# Varying a minibinder against an HTH marR-type domain-containing protein

The target is an HTH marR-type domain-containing protein.

Target sequence: MTSQPTDILESLLTSTHRLTRIAAQETGRTTSPAVWRTLSILTTDGSLRVGDLAKASRVSQPTMTKLLRGLVDDELVYRIADDDDSRAWLIAISDKGTRALVEWRSQLADALGSLFADLDEAEWAVLDHAAQLLATRVSTEAVPA

Starting binder: LRYRDYFSSAFDLVYFIQYDFFDYDATVDMILKFYGLEDTEDNRDDVLRILWDGDALAALLDADPDLADYLVSSMAEEMGDEFYSVFQ

A model of the two together, with the target as the first chain:
Amino acid sequence: MTSQPTDILESLLTSTHRLTRIAAQETGRTTSPAVWRTLSILTTDGSLRVGDLAKASRVSQPTMTKLLRGLVDDELVYRIADDDDSRAWLIAISDKGTRALVEWRSQLADALGSLFADLDEAEWAVLDHAAQLLATRVSTEAVPA
Amino acid sequence: LRYRDYFSSAFDLVYFIQYDFFDYDATVDMILKFYGLEDTEDNRDDVLRILWDGDALAALLDADPDLADYLVSSMAEEMGDEFYSVFQ
Repeated sequence: MTSQPTDILESLLTSTHRLTRIAAQETGRTTSPAVWRTLSILTTDGSLRVGDLAKASRVSQPTMTKLLRGLVDDELVYRIADDDDSRAWLIAISDKGTRALVEWRSQLADALGSLFADLDEAEWAVLDHAAQLLATRVSTEAVPA
Repeated sequence: LRYRDYFSSAFDLVYFIQYDFFDYDATVDMILKFYGLEDTEDNRDDVLRILWDGDALAALLDADPDLADYLVSSMAEEMGDEFYSVFQ
């Protein structure tokens, strides 16, 4: 008798959430995930208005404005004019921001390496297949709020 | 609630705030309220800088365990049952 689909999904949710926190702890970096989430959203969705970016990042617009000032100063993002509304700005990730995000993701994956060091080739194939399945599901439509 | 009943270190609570609670406006409100600080843009910015720098937040929580207890209690109340599901 195999586990029910809902039991499997619950385990995946719990495990992936915990893996992200473990990875962050192992890197020793304490930079807020809001920074990396913001850069990730801009990479996936392209340039966005501050309000849309704040909503996607789950912070208030005033807090996002303060975060963005730092990201602009660090040259990780930049502002561009919204061609459809001259009173609005779009936020876009820079080349430097893309490189910072890639490096951070690499650091997380490296930090998890020792946790999975004892897996064999067949076990890695199972994880690879699972990761591919998950990737196709999370990219197909927006998650409800 | 007592912080040490749920978290083994200040860094564990920092990562919980960053990844599980993940509400900077609410966390700022809690910290301002705990210290009796005025809700001004300058005070909010100072607290946000501490929240963005997890080392600074961990140092604050280590220095003031009563704040850590207050944050855990406030976040558990806001999250309800979800609080208990996200830690060991």

All structures and effects on binding here are computational predictions, not measurements.

## The binder's third helix

What happens when Trp52Phe shrinks an aromatic side chain in the binder's third helix? Predicted binding improves, and this becomes the working design. Tryptophan touches target Leu67, whereas phenylalanine also reaches Thr63 and Lys66, suggesting that the smaller ring fits this helical surface better. Binder Leu48 gains contact with target Thr63, while binder Glu41 loses its salt bridge to Lys66.

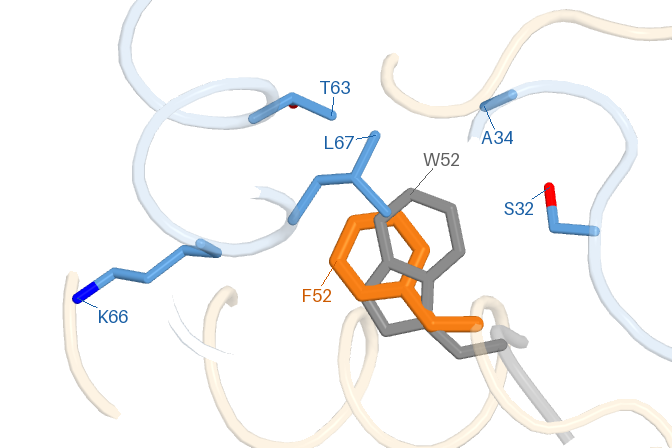
Trp52Phe, with the old side chain gray, the new one orange, and target residues including Thr63, Lys66 and Leu67 blue. The close-ups each come from a single predicted structure, whose polar contacts are dashed; the text follows the consensus of the predictions, so the two can differ.

How does a charge reversal in the same helix, Arg49Asp, fare? It is predicted to be beneficial and is kept. Arginine has no stable target partner, but aspartate forms a salt bridge with target Lys66, plausibly turning repulsion into attraction.

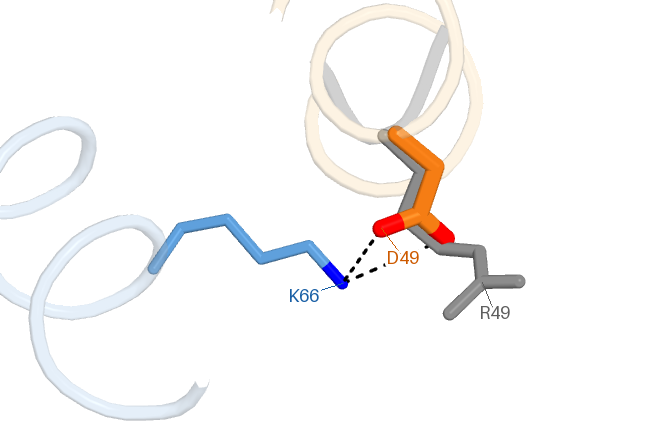
Arg49Asp beside target Lys66.

## The binder's loops

What does Phe22Asp do in the loop after the first helix? Predicted affinity is higher, so the mutation joins the working design. Phenylalanine rests against target Pro33 and Arg37, while aspartate makes salt bridges to Arg37 and Arg58. This basic patch seems to suit a carboxylate better than a hydrophobic ring.

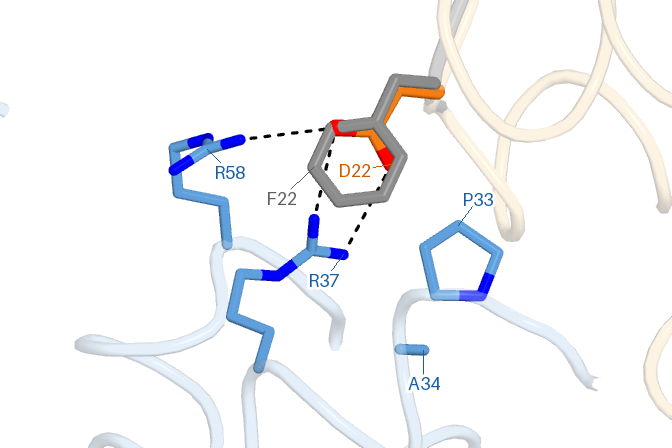
Phe22Asp with target Pro33, Ala34, Arg37 and Arg58.

Does Phe7Pro, in a loop near the binder's N-terminus, matter? It is predicted to be neutral and is not kept. Neither residue holds a target contact, and a new one between binder Tyr15 and target Arg21 brings no evident gain.

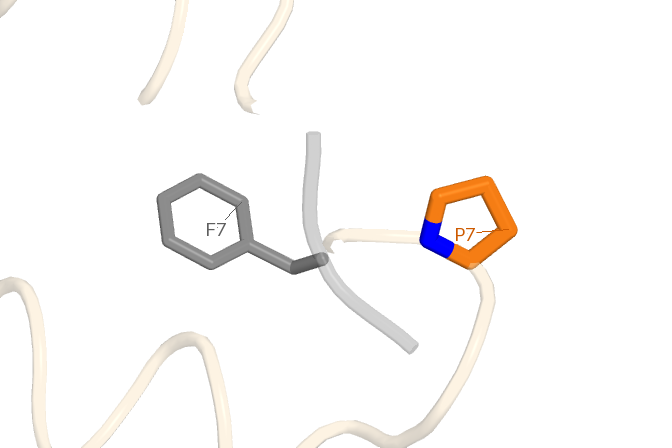
Phe7Pro, with the old binder laid onto the new pose and no target residue near enough to draw.

What about Asp22Val, back in the loop between helices? This variant is predicted to bind more weakly, so aspartate stays. Valine gives up the salt bridges to target Arg37 and Arg58 and finds no replacement. A nonpolar group is probably a poor neighbour for these charges.

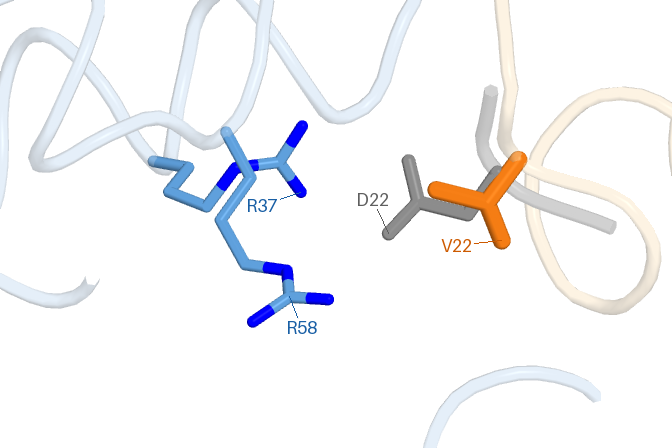
Asp22Val near target Arg37 and Arg58.

## The first and third helices

How does the first helix take Asp20Tyr? Predicted binding is reduced, and the mutation is dropped. Aspartate hydrogen-bonds to target His17 and forms a salt bridge with Arg21. Tyrosine still touches Arg21 and hydrogen-bonds to it, but that apparently cannot replace the charge pairing and the His17 bond.

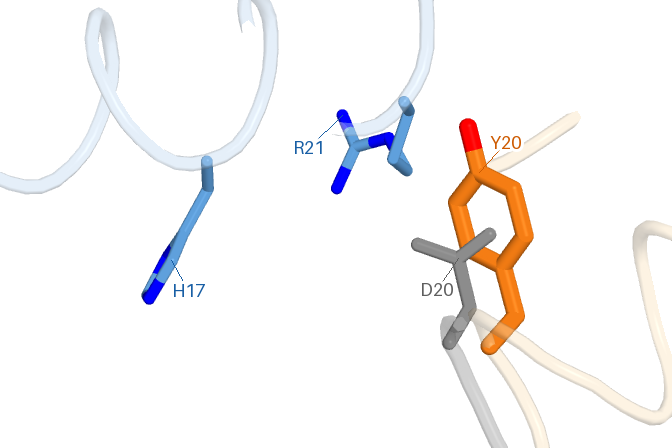
Asp20Tyr beside target His17 and Arg21.

What follows from Leu48Ser in the third helix? Predicted affinity is lower, so leucine remains. Leucine lies against target Thr63 and Lys66, whereas the short, polar serine only grazes Lys66. The lost nonpolar contact likely outweighs a new one between binder Tyr15 and target Arg21.

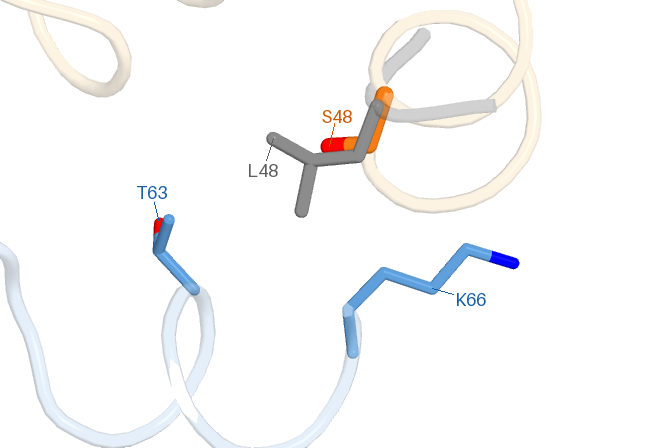
Leu48Ser with target Thr63 and Lys66.

And if Gln18Lys puts a positive charge in the first helix? The variant is less likely to bind, by the model, and is set aside. Both side chains touch target Pro33, but only glutamine hydrogen-bonds to the backbone of target Thr30. Although some contacts appear elsewhere, binder Asp55 loses its backbone bond to Thr30, and binder Asp22 its salt bridge to target Arg58. Glutamine may therefore help seat the wider interface.

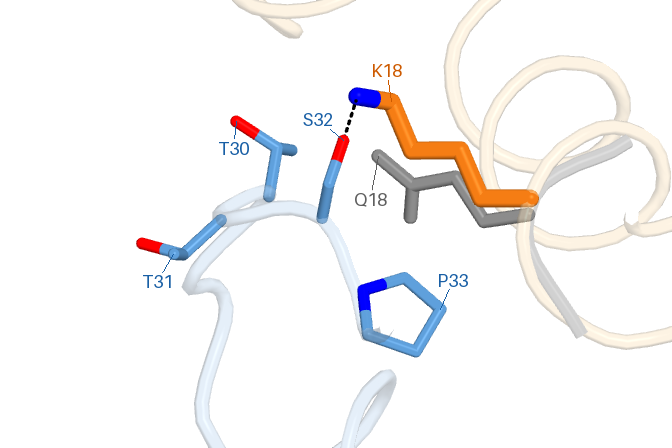
Gln18Lys alongside target Thr30, Thr31, Ser32 and Pro33.

## Around the target's loops

What comes of Phe11Lys + Tyr24Val, in the first and second helices? The pair is predicted to be beneficial, and both are carried forward. Lysine keeps phenylalanine's contact with target Thr30 and adds a hydrogen bond to the Gly28 backbone. Valine trades tyrosine's hydrogen bond to target Ser32 and contact with Ala34 for a hydrophobic contact with Val59. Binder Tyr15 also reaches target Thr30. Either mutation could be responsible, since this trial cannot separate them.

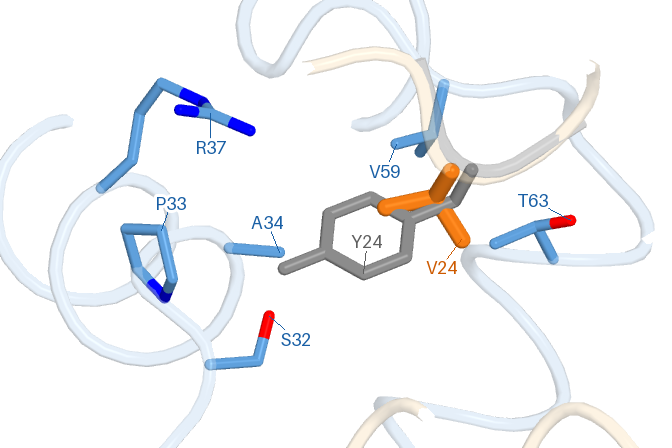
Tyr24Val among target residues including Ser32, Ala34 and Val59.

How does Asp22Gln fare in this working design? Predicted binding is unchanged, and aspartate is retained. The salt bridges to target Arg37 and Arg58 disappear with nothing in their place, so contacts do not explain the result. Polarity may matter more than charge here, although valine was tried in an earlier working design.

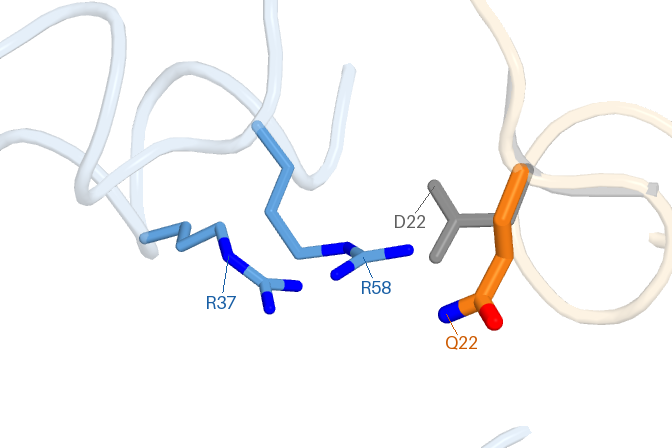
Asp22Gln near target Arg37 and Arg58.

## Near target Lys66 and Arg69

What is the effect of Glu41Ala, which removes a charge from the third helix? It is predicted to be neutral and is not adopted. Glutamate only brushes target Arg69 and alanine has no lasting contact, so there seems little to lose.

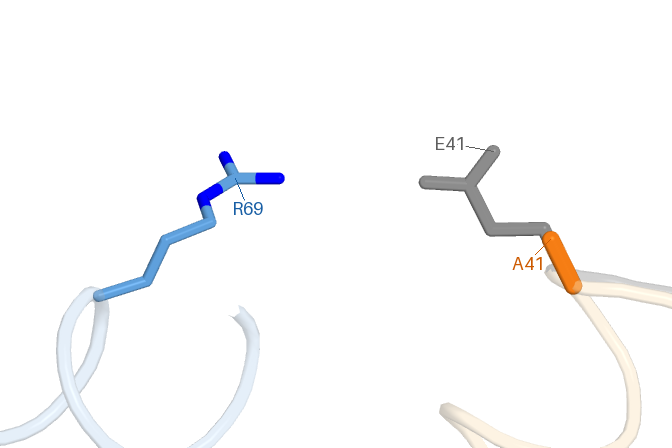
Glu41Ala near target Arg69.

Does lengthening an acid one turn along, with Asp45Glu, make a difference? Predicted affinity stays about the same, and the working design stands. Both acids lie against target Lys66 and form a salt bridge with Arg69, so the extra methylene appears to be tolerated.

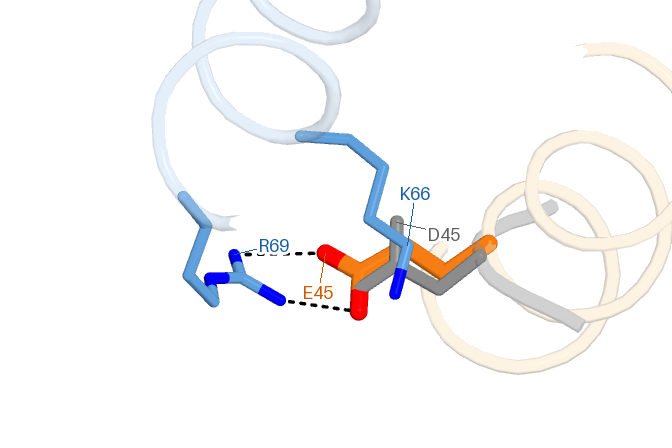
Asp45Glu with target Lys66 and Arg69.

## The first helix and the wider interface

What do two arginines, Lys11Arg + Val28Arg, bring? Together they leave predicted binding unchanged, and neither is kept. Binder Arg11 preserves the hydrogen bond to the target Gly28 backbone but loses contact with Thr30. In the second helix, Arg28 hydrogen-bonds to target Thr63, where valine had no stable partner. The gain and loss may cancel, or both may be minor.

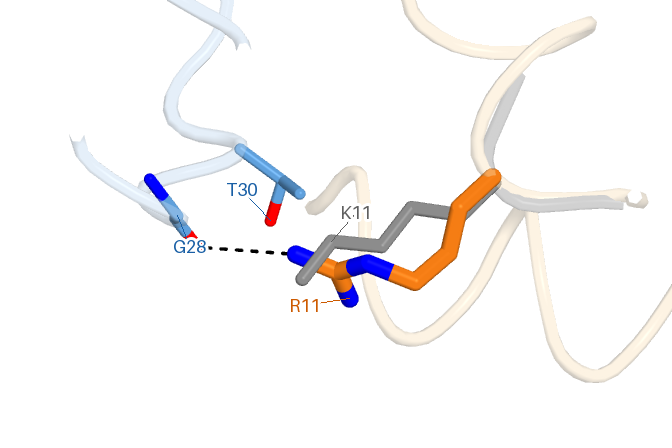
Lys11Arg beside target Gly28 and Thr30.

How about Asp20Phe + Phe52Val, in the first and third helices? The combination is predicted to be deleterious and is discarded. Binder position 20 loses its salt bridge to target Arg21. Position 52 lets go of target Lys66 and Leu67, making a backbone-to-backbone hydrogen bond with Ser32 instead, and binder Tyr15 no longer rests against target Arg29. Lost charge pairing and lost bulk could both contribute, but neither is isolated.

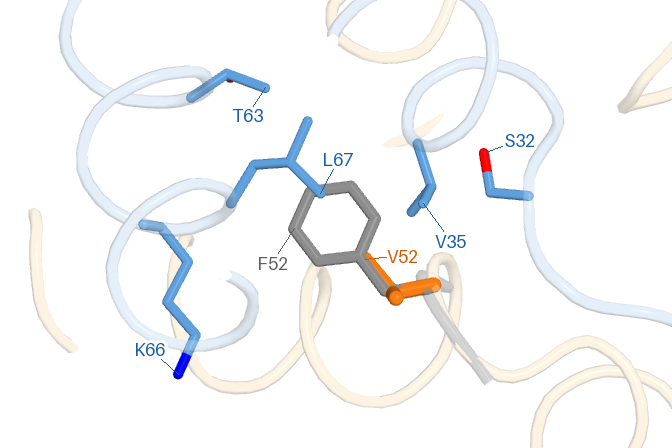
Phe52Val among target residues including Ser32, Lys66 and Leu67.

What if Tyr15Ser + Val24Tyr removes a tyrosine from the first helix and returns one to the second? Predicted affinity falls, so neither is adopted. Binder Tyr15 spans target Ala24, Gln25, Arg29 and Thr30 and hydrogen-bonds to the Arg29 backbone, whereas serine bonds to Arg21 and Gln25. Binder Tyr24 exchanges target Val59 for Ser32 and Ala34, and binder Lys11 loses target Gly28 and Thr30. A looser hold on that loop is a plausible cause, though both mutations may contribute.

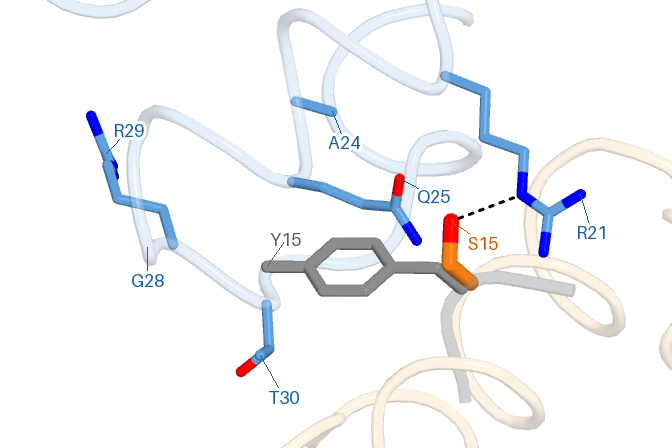
Tyr15Ser with target residues including Arg21, Gln25, Arg29 and Thr30.

What does Tyr15Glu do on its own? The variant is predicted to bind more weakly, and tyrosine stays. Of the ring's target partners, glutamate keeps only Gln25. Binder Lys11 again loses target Gly28 and Thr30, although binder Asp55 gains a contact with Thr30. The ring appears both to cover this surface and to support its neighbour's contacts.

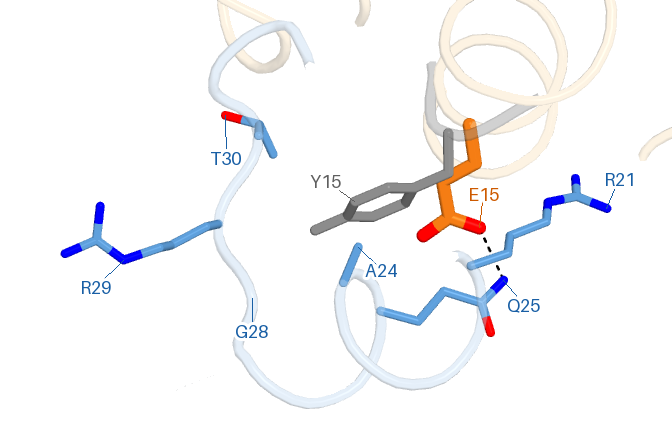
Tyr15Glu with target residues including Ala24, Gln25, Arg29 and Thr30.

## The third and fourth helices

What results from Asp45Glu + Gly54Ala, one in each of these helices? Predicted binding is greatly reduced, and the pair is rejected. Binder position 45 keeps its contacts with target Lys66 and Arg69, and Asp45Glu alone is predicted to be neutral, which points to Gly54Ala. Glycine makes a backbone-to-backbone hydrogen bond with target Thr30. Alanine merely touches that residue, and binder Asp55 loses its hydrogen bonds to it too. The added methyl probably keeps the backbones apart.

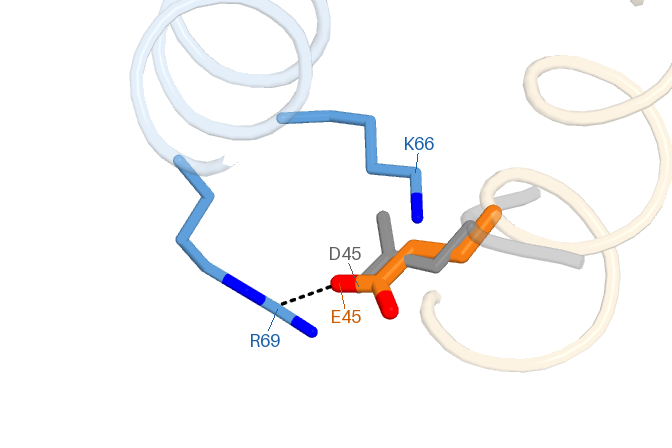
Asp45Glu beside target Lys66 and Arg69.

## The whole interface

The best design overall carries Phe11Lys + Phe22Asp + Tyr24Val + Arg49Asp + Trp52Phe. It is predicted to bind much more tightly than the start, with a confidently modelled interface.

Final binder: LRYRDYFSSAKDLVYFIQYDFDDVDATVDMILKFYGLEDTEDNRDDVLDILFDGDALAALLDADPDLADYLVSSMAEEMGDEFYSVFQ

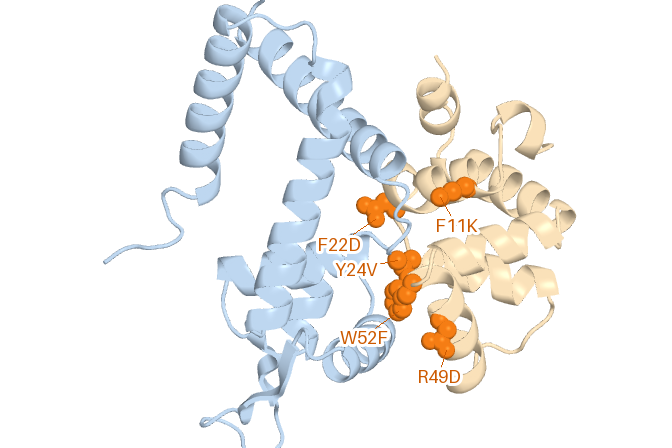
The final complex, with the target pale blue, the binder pale orange, and side chains that differ from the start as orange spheres.

What, then, does this target want? Around its Thr30 loop, the predictions favor close fit and hydrogen bonds, supplied by the binder's aromatic Tyr15, amide-bearing Gln18, tiny Gly54 and neighbouring Asp55. Binder Lys11 and Val24 are favored as a pair.

Opposite the target's basic residues, the predictions favor acids: binder Asp20 for Arg21, Asp49 for Lys66, and either acid at position 45 for Arg69. Binder position 22 accepts aspartate or glutamine. The target helix bearing Thr63, Lys66 and Leu67 suits the binder's hydrophobic Leu48 and Phe52. Binder Tyr19 and Asp25 also sit in the interface but are untested.

The predictions argue against hydrophobic residues at binder position 22, aromatics at 20, lysine at 18, serine at 48, losing the ring at 15 and, most strongly, even a methyl side chain at 54.